Scientist: The target is a family 52 glycosyltransferase from the Vibrio harveyi group, possibly just one domain: MEKTFLFTQPISDLVTEDGKIELYKEISEKYNITVIKPHPRECTDYTKHFSCLVLDKFIPAEVLISPDDKNVHLYTLNSTSVLNLKEVNDNIQVDLLALDLHDFLTQWKTDKNLK

The starting binder is a nanobody: QVQLQESGGGLVQAGGSLRLSCAASGNIDFIYFMGWYRQAPGKERELVASITYNGSTDYADSVKGRFTISRDNAKNTVYLQMNSLKPEDTAVYYCAALAAVSVTSGFGRYTLYRYWGQGTQVTVSS

This is the structural model for those sequences.
């Protein structure tokens, strides 16, 4: 089965908690996310907002992704936690949705008419 | 497409020095990592030295204190200064980069790819 991960990250200094959840819901729907991997420094309870599998934030991602996996797709805004995974398994697909978080979130708020 | 161009290899006597260069070109949105691997005949490719976008470096134990990696961010170029060369350093040296490249025009999706240079021979004679 295809595994499509969203690796979240702490962005509370740039958006509200409600905005963060709205953004990740849009991403989850757009890319058919099946697993959420919270960042260890986040306090958000994603299980209150998402029906997909939400992993323990402290589980290292390397335990979850076999070196031989070929049907793994990872999305993140720009979390560097995914870089090590790509080094370990070059066959996984890793997509970043932002290079500059500030510019990305500013544009996203504008597109949504948010403050 | 992204290309990595190595230069600076060659033949040198033991105890000598060489400086390798690797320039990345093409449609690159961001480079997270650049580094050098080497492969001697009959051996597996091994990491020699790497440098990340924030300047953090890593070295193989066999080259610590002798090799220095550095980066010129303005030129997307990485350098490997190799001092006190030994015959055991003889190998083909490959530049590698982990880089983000835009997947679609204008919509904020970037795929991470690993790119390899074609390799440059370093030969250290005793």
């Amino acid at each position: 089965m295809e595994k499509t991960f969203l690796f979240t990250q702490p962005i509370s200094d740039l958006v509200t908690e409600d905005g963060k959840i709205e953004l990740y819901k849009e991403i989850s729907e757009k890319y058919n996310i099946t697993v959420i991997k919270p960042h260890p420094r986040e306090c958000t309870d994603y299980t209150k907002h998402f029906s997909c599998l939400v992993l323990d934030k402290f589980i290292p991602a390397e335990v979850l992704i076999s070196p031989d996996d070929k049907n793994v797709h990872l999305y993140t805004l720009n979390s560097t936690s995914v870089l090590n995974l790509k080094e370990v398994n070059d066959n996984i697909q890793v997509d970043l949705l932002a290079l500059d978080l500030h510019d990305f979130l500013t544009q996203w708020k504008t597109d949504k008419n948010l403050k | 497409q992204v290309q990595l161009q190595e230069s600076g290899g060659g033949l040198v006597q033991a105890g000598g020095s060489l400086r390798l260069s690797c320039a990345a070109s093409g449609n690159i949105d961001f480079i997270y990592f650049m580094g050098w691997y080497r492969q001697a005949p009959g051996k597996e490719r091994e990491l020699v030295a790497s440098i990340t976008y924030n300047g953090s470096t890593d070295y193989a134990d066999s080259v610590k204190g002798r090799f220095t990696i550095s980066r010129d961010n303005a030129k997307n170029t990485v350098y490997l200064q190799m001092n006190s060369l030994k015959p055991e350093d003889t190998a083909v040296y490959y530049c590698a980069a982990l880089a983000a490249v835009s997947v679609t025009s204008g919509f904020g999706r970037y795929t991470l790819y690993r790119y390899w240079g074609q390799g440059t021979q370093v030969t250290v004679s005793s």

Where do they meet?

Colleague: Numbering each chain sequentially, the binder's CDR3 pairs backbone to backbone with target strand residues V94 and L96. Around them, the target offers hydrophobic L83 and L99 and acidic E87 and D95. All structures and binding effects here are computed, not measured.

Scientist: Each step mutates the parent, the best design so far. The first is F107->Y, at a CDR3 position with no stable target contact. Does it bind better?

Colleague: No, it is predicted to bind about the same. The tyrosine finds no lasting partner either, so the parent stays.

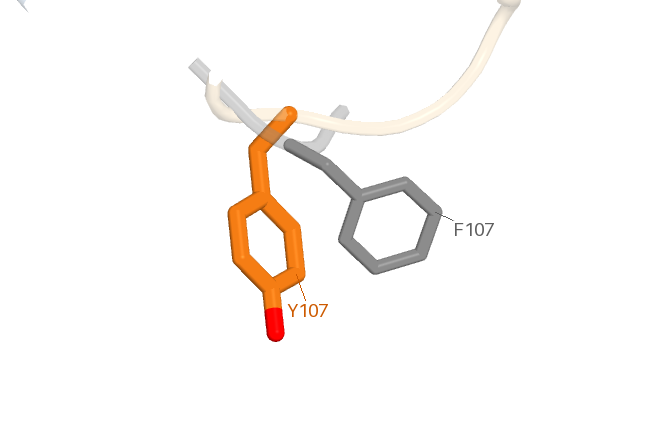
F107->Y, old side chain gray and new orange, with no target residue (blue in close-ups) near enough to draw. Throughout, dashed lines are the polar contacts of just the one model drawn; a bond that most other predictions lack is treated as absent in the text.

Scientist: Next is F33->K + F107->Y. Neither old residue steadily touches the target. Is this a downgrade?

Colleague: No, a predicted upgrade, and the new parent. K33, in CDR1, forms a salt bridge with target E87, which binder R114 gives up. Since F107->Y alone is neutral, the lysine probably supplies the gain.

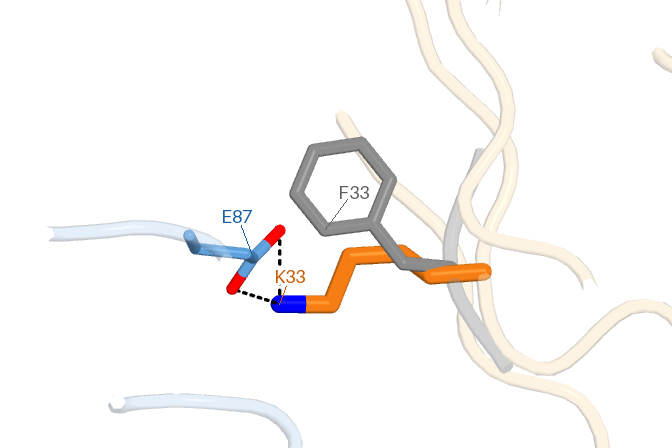
F33->K with target E87.

Scientist: In CDR3, T111 hydrogen-bonds to target D95. Is the effect of T111->L positive, negative or null?

Colleague: Negative for predicted affinity. Leucine only grazes target Q93, V94 and D95, and likely suffers because its side chain cannot hydrogen-bond to the carboxylate.

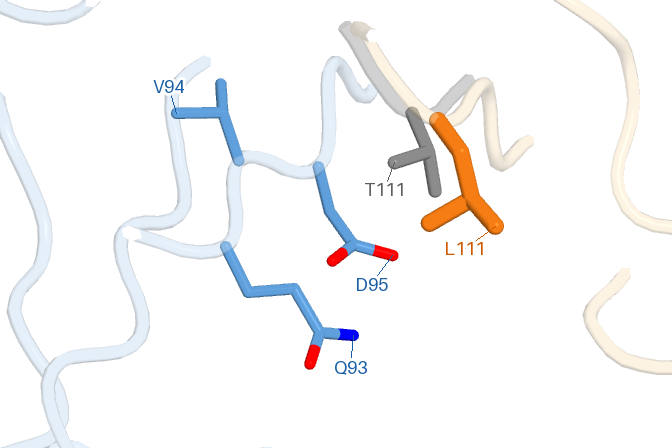
T111->L with target Q93, V94 and D95.

Scientist: What happens with Y107->F + G108->P? The tyrosine has no steady partner, and the glycine brushes target L96 and L97.

Colleague: Predicted binding is roughly unchanged, so neither is kept. F107 rests on target K30 and Y31, while P108 skims target Y31 and L97. Binder R109 leaves target L97, perhaps offsetting any gain.

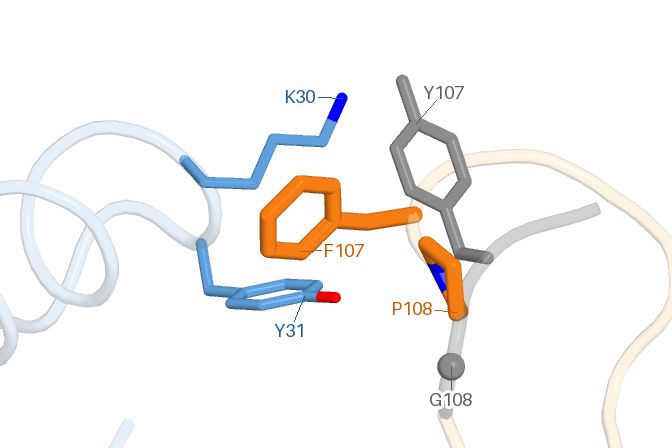
Y107->F + G108->P with target K30 and Y31.

Scientist: In CDR3, L98 lies against target L83 and E87. Binder L112 contacts target L83, K86 and V94 and pairs with the V94 backbone. Does L98->I + L112->R bind better?

Colleague: No, it is predicted to be far worse. No reliable pose emerges to show new contacts. A charge in a largely hydrophobic spot is a plausible cause, but the two mutations aren't separated.

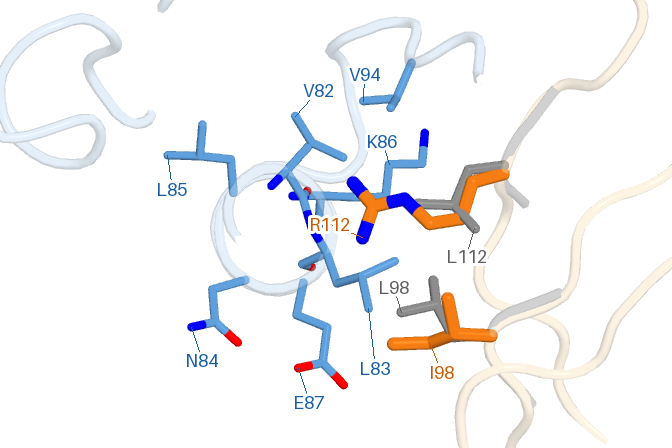
L98->I + L112->R laid onto the parent's pose, with target residues including L83, K86, E87 and V94.

Scientist: T111->Y replaces the threonine that hydrogen-bonds to target D95. Should we consider it a downgrade?

Colleague: Yes, a predicted downgrade. The ring leans on D95 without that bond, and binder K33 and R109 lose some packing, suggesting that its bulk fits poorly.

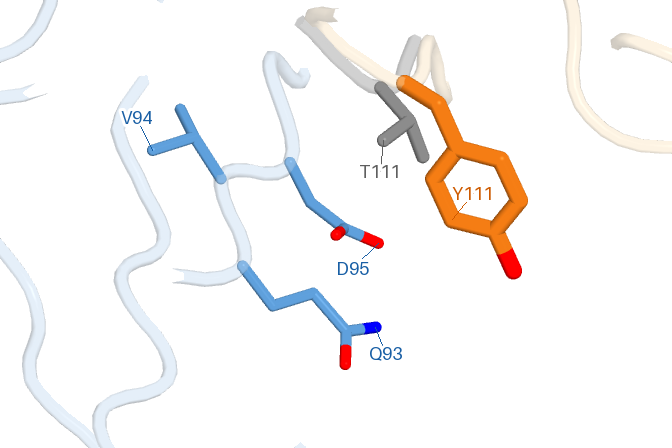
T111->Y with target Q93, V94 and D95.

Scientist: And T111->R, replacing the same partner of target D95: positive, negative or null?

Colleague: Positive in the prediction, so it joins the parent. R111 forms a salt bridge with target D95 and lies along Q93. Given the leucine and tyrosine results, a polar bond to D95 seems to be what matters, and opposite charge likely strengthens it.

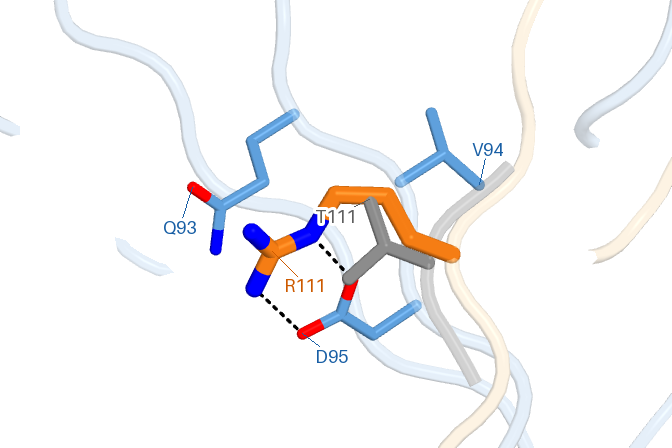
T111->R with target Q93, V94 and D95.

Scientist: What happens with Y110->V + R111->N? The arginine has those contacts, while the tyrosine covers target L96, A98 and L99 and pairs with the L96 backbone.

Colleague: Modelled binding gets much weaker, with no dependable pose. Shortening both side chains probably sacrifices hydrophobic cover and the salt bridge together.

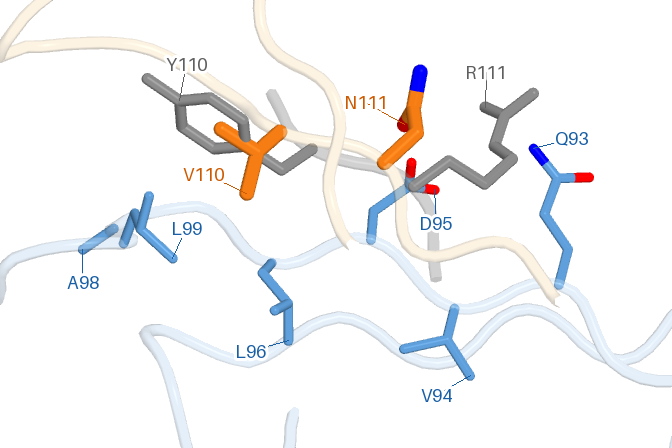
Y110->V + R111->N with target Q93 to L96, A98 and L99.

Scientist: G106, in CDR3, makes no lasting target contact. Does G106->P bind better?

Colleague: No, predicted binding is about the same, and the parent stays. Proline doesn't engage the target either.

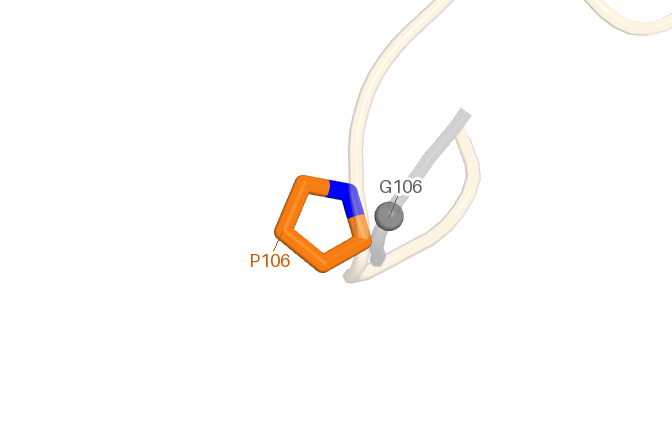
G106->P, with no target residue near enough to draw.

Scientist: Is L112->W a downgrade? That leucine nestles among target L83, K86 and V94.

Colleague: Yes, a large predicted one, with no trustworthy pose. Tryptophan is hydrophobic too, so size is the likely problem: it may push the backbone away from target V94.

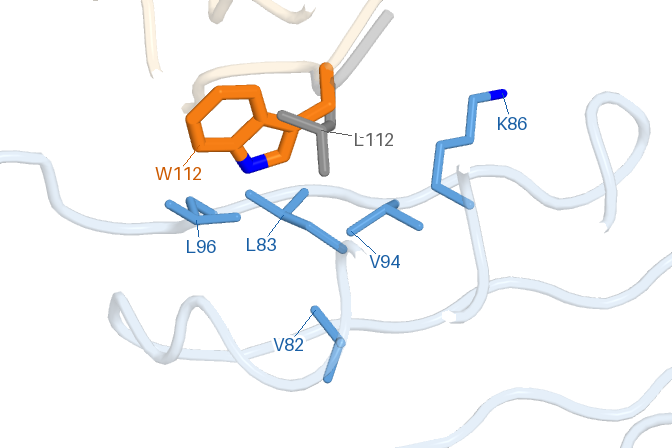
L112->W with target V82, L83, K86, V94 and L96.

Scientist: In CDR1, Y32 touches target L83 and L96, while binder R111 bridges to target D95. What is the effect of Y32->H + R111->Y?

Colleague: Strongly negative, as computed. H32 keeps only target L83, and Y111 touches target D95 without a salt bridge. Tyrosine at 111 already fares poorly alone, so the histidine's share is unclear.

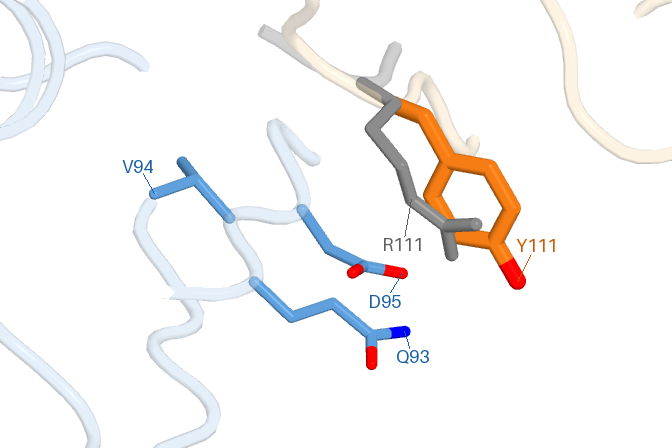
R111->Y with target Q93, V94 and D95.

Scientist: What happens with G108->L, where glycine just brushes target L96 and L97?

Colleague: Nothing much to predicted binding, so the parent stands. Leucine only grazes the same pair, apparently finding no pocket to fill.

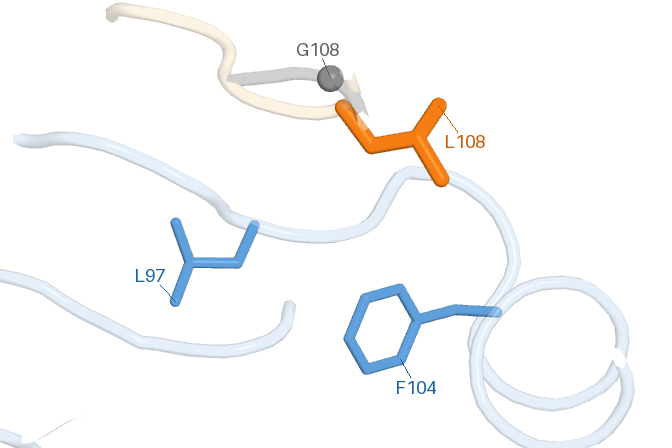
G108->L with target L97 and F104.

Scientist: Does G106->P + G108->L bind better, replacing both glycines that have little or no target contact?

Colleague: Yes, it is predicted to, and becomes the parent. P106 stays clear and L108 skims target Y31, but binder Y107 now settles on target K30 and Y31 instead of F104, and binder Y110 adds target L97. Each mutation is neutral alone. Glycine is very flexible, so replacing both may steady a loop shape that places the neighbors better.

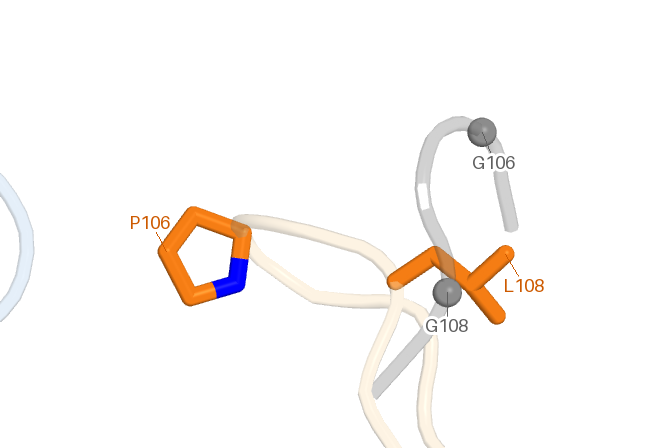
G106->P + G108->L, with no target residue near enough to draw.

Scientist: Is S102->P + Y107->F a downgrade? The CDR3 serine has no stable contact, and the tyrosine rests on target K30 and Y31.

Colleague: Yes, a predicted downgrade. P102 remains unengaged, F107 keeps both partners, and binder D29 replaces F30 against target L99. These contacts don't explain the loss.

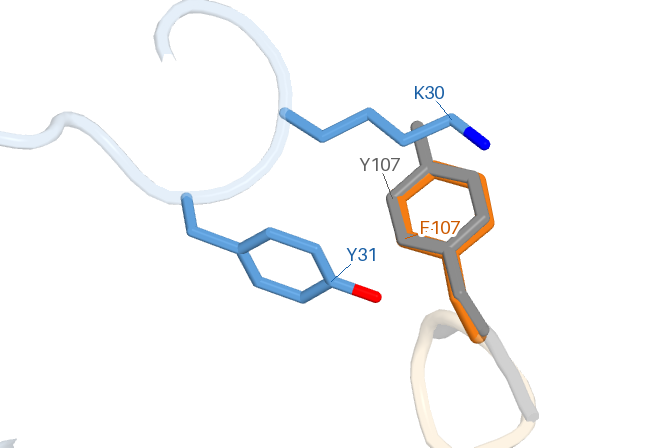
Y107->F with target K30 and Y31.

Scientist: Binder R109 touches target Y31 and bridges to D95, while binder Y110 spans target L96 to L99. Is R109->L + Y110->E positive, negative or null?

Colleague: Strongly negative for predicted affinity. L109 reaches target L97, and E110 hardly meets target D95 and L96, losing the backbone bond. Removing a positive charge and adding a negative one beside D95 probably compounds the lost aromatic packing.

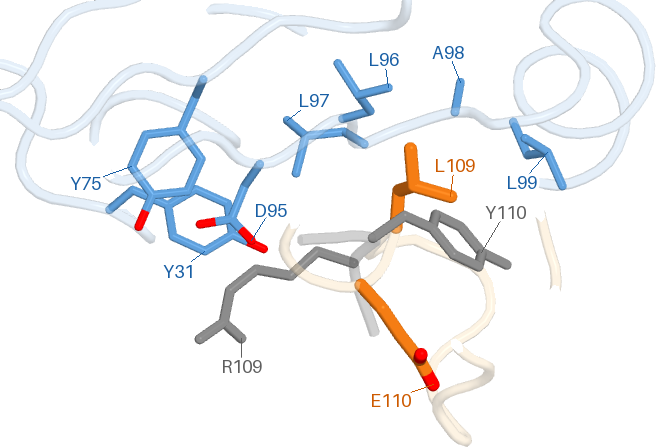
R109->L + Y110->E with target Y31, Y75 and D95 to L99.

Scientist: What happens with Y107->F + Y110->T? The first tyrosine contacts target K30 and Y31, the second L96 to L99.

Colleague: Binding is expected to get much weaker. F107 retains only target Y31. T110 keeps the backbone bond to target L96 but none of the packing, suggesting that this bond alone is insufficient, though either mutation could contribute.

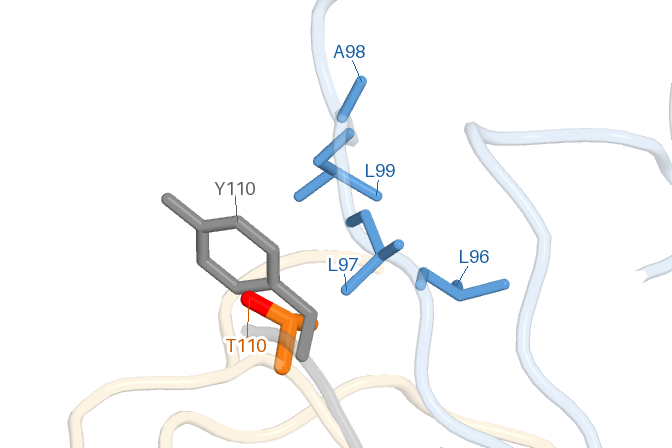
Y110->T with target L96 to L99.

Scientist: Does Y32->R + L112->K bind better? The tyrosine lies on target L83 and L96, the leucine on L83, K86 and V94.

Colleague: No, it is predicted to be far worse, without a credible pose. Both mutations bring charge to the hydrophobic patch around target L83, where burying it is probably costly.

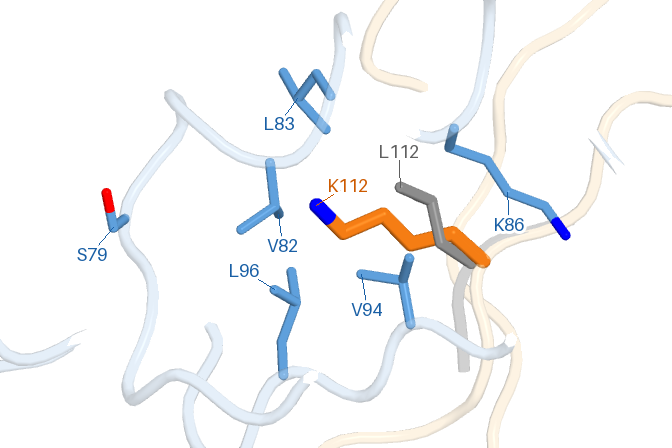
L112->K laid onto the parent's pose, with target residues including L83, K86, V94 and L96.

Scientist: Which design is best overall?

Colleague: The one carrying F33->K + G106->P + F107->Y + G108->L + T111->R. It is predicted to bind far better than the start, with a confidently modelled interface: QVQLQESGGGLVQAGGSLRLSCAASGNIDFIYKMGWYRQAPGKERELVASITYNGSTDYADSVKGRFTISRDNAKNTVYLQMNSLKPEDTAVYYCAALAAVSVTSPYLRYRLYRYWGQGTQVTVSS

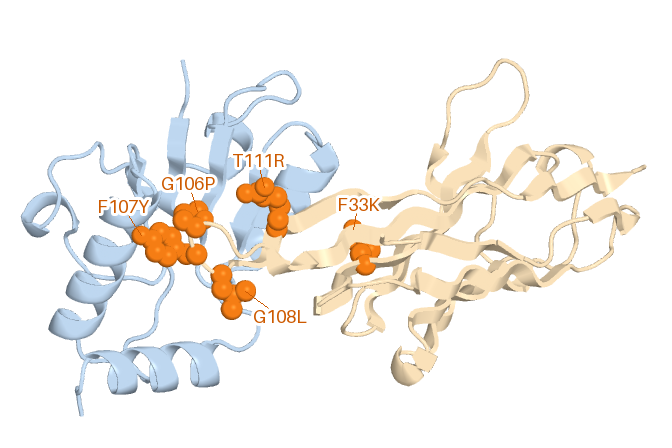
The final complex, target pale blue and binder pale orange, with side chains that differ from the start as orange spheres.

Scientist: So what does this target want from a binder?

Colleague: The predictions favor a CDR3 that pairs with the target's strand at V94 and L96, with an aromatic at binder 110 and a leucine-sized hydrophobe at 112. Binder Y32 and L98 help cover target L83, and binder F30 rests on target L99. Around that core, they favor positive side chains facing the acids: binder K33 at target E87, and binder R109 and R111 at target D95. They also favor binder P106 and L108 together, with Y107 lying on target K30 and Y31.

They disfavor leucine or tyrosine at binder 111 and tryptophan at 112. Charge at 32 or 112 and small or acidic residues at 110 also look worth avoiding, though that evidence comes only from paired mutations.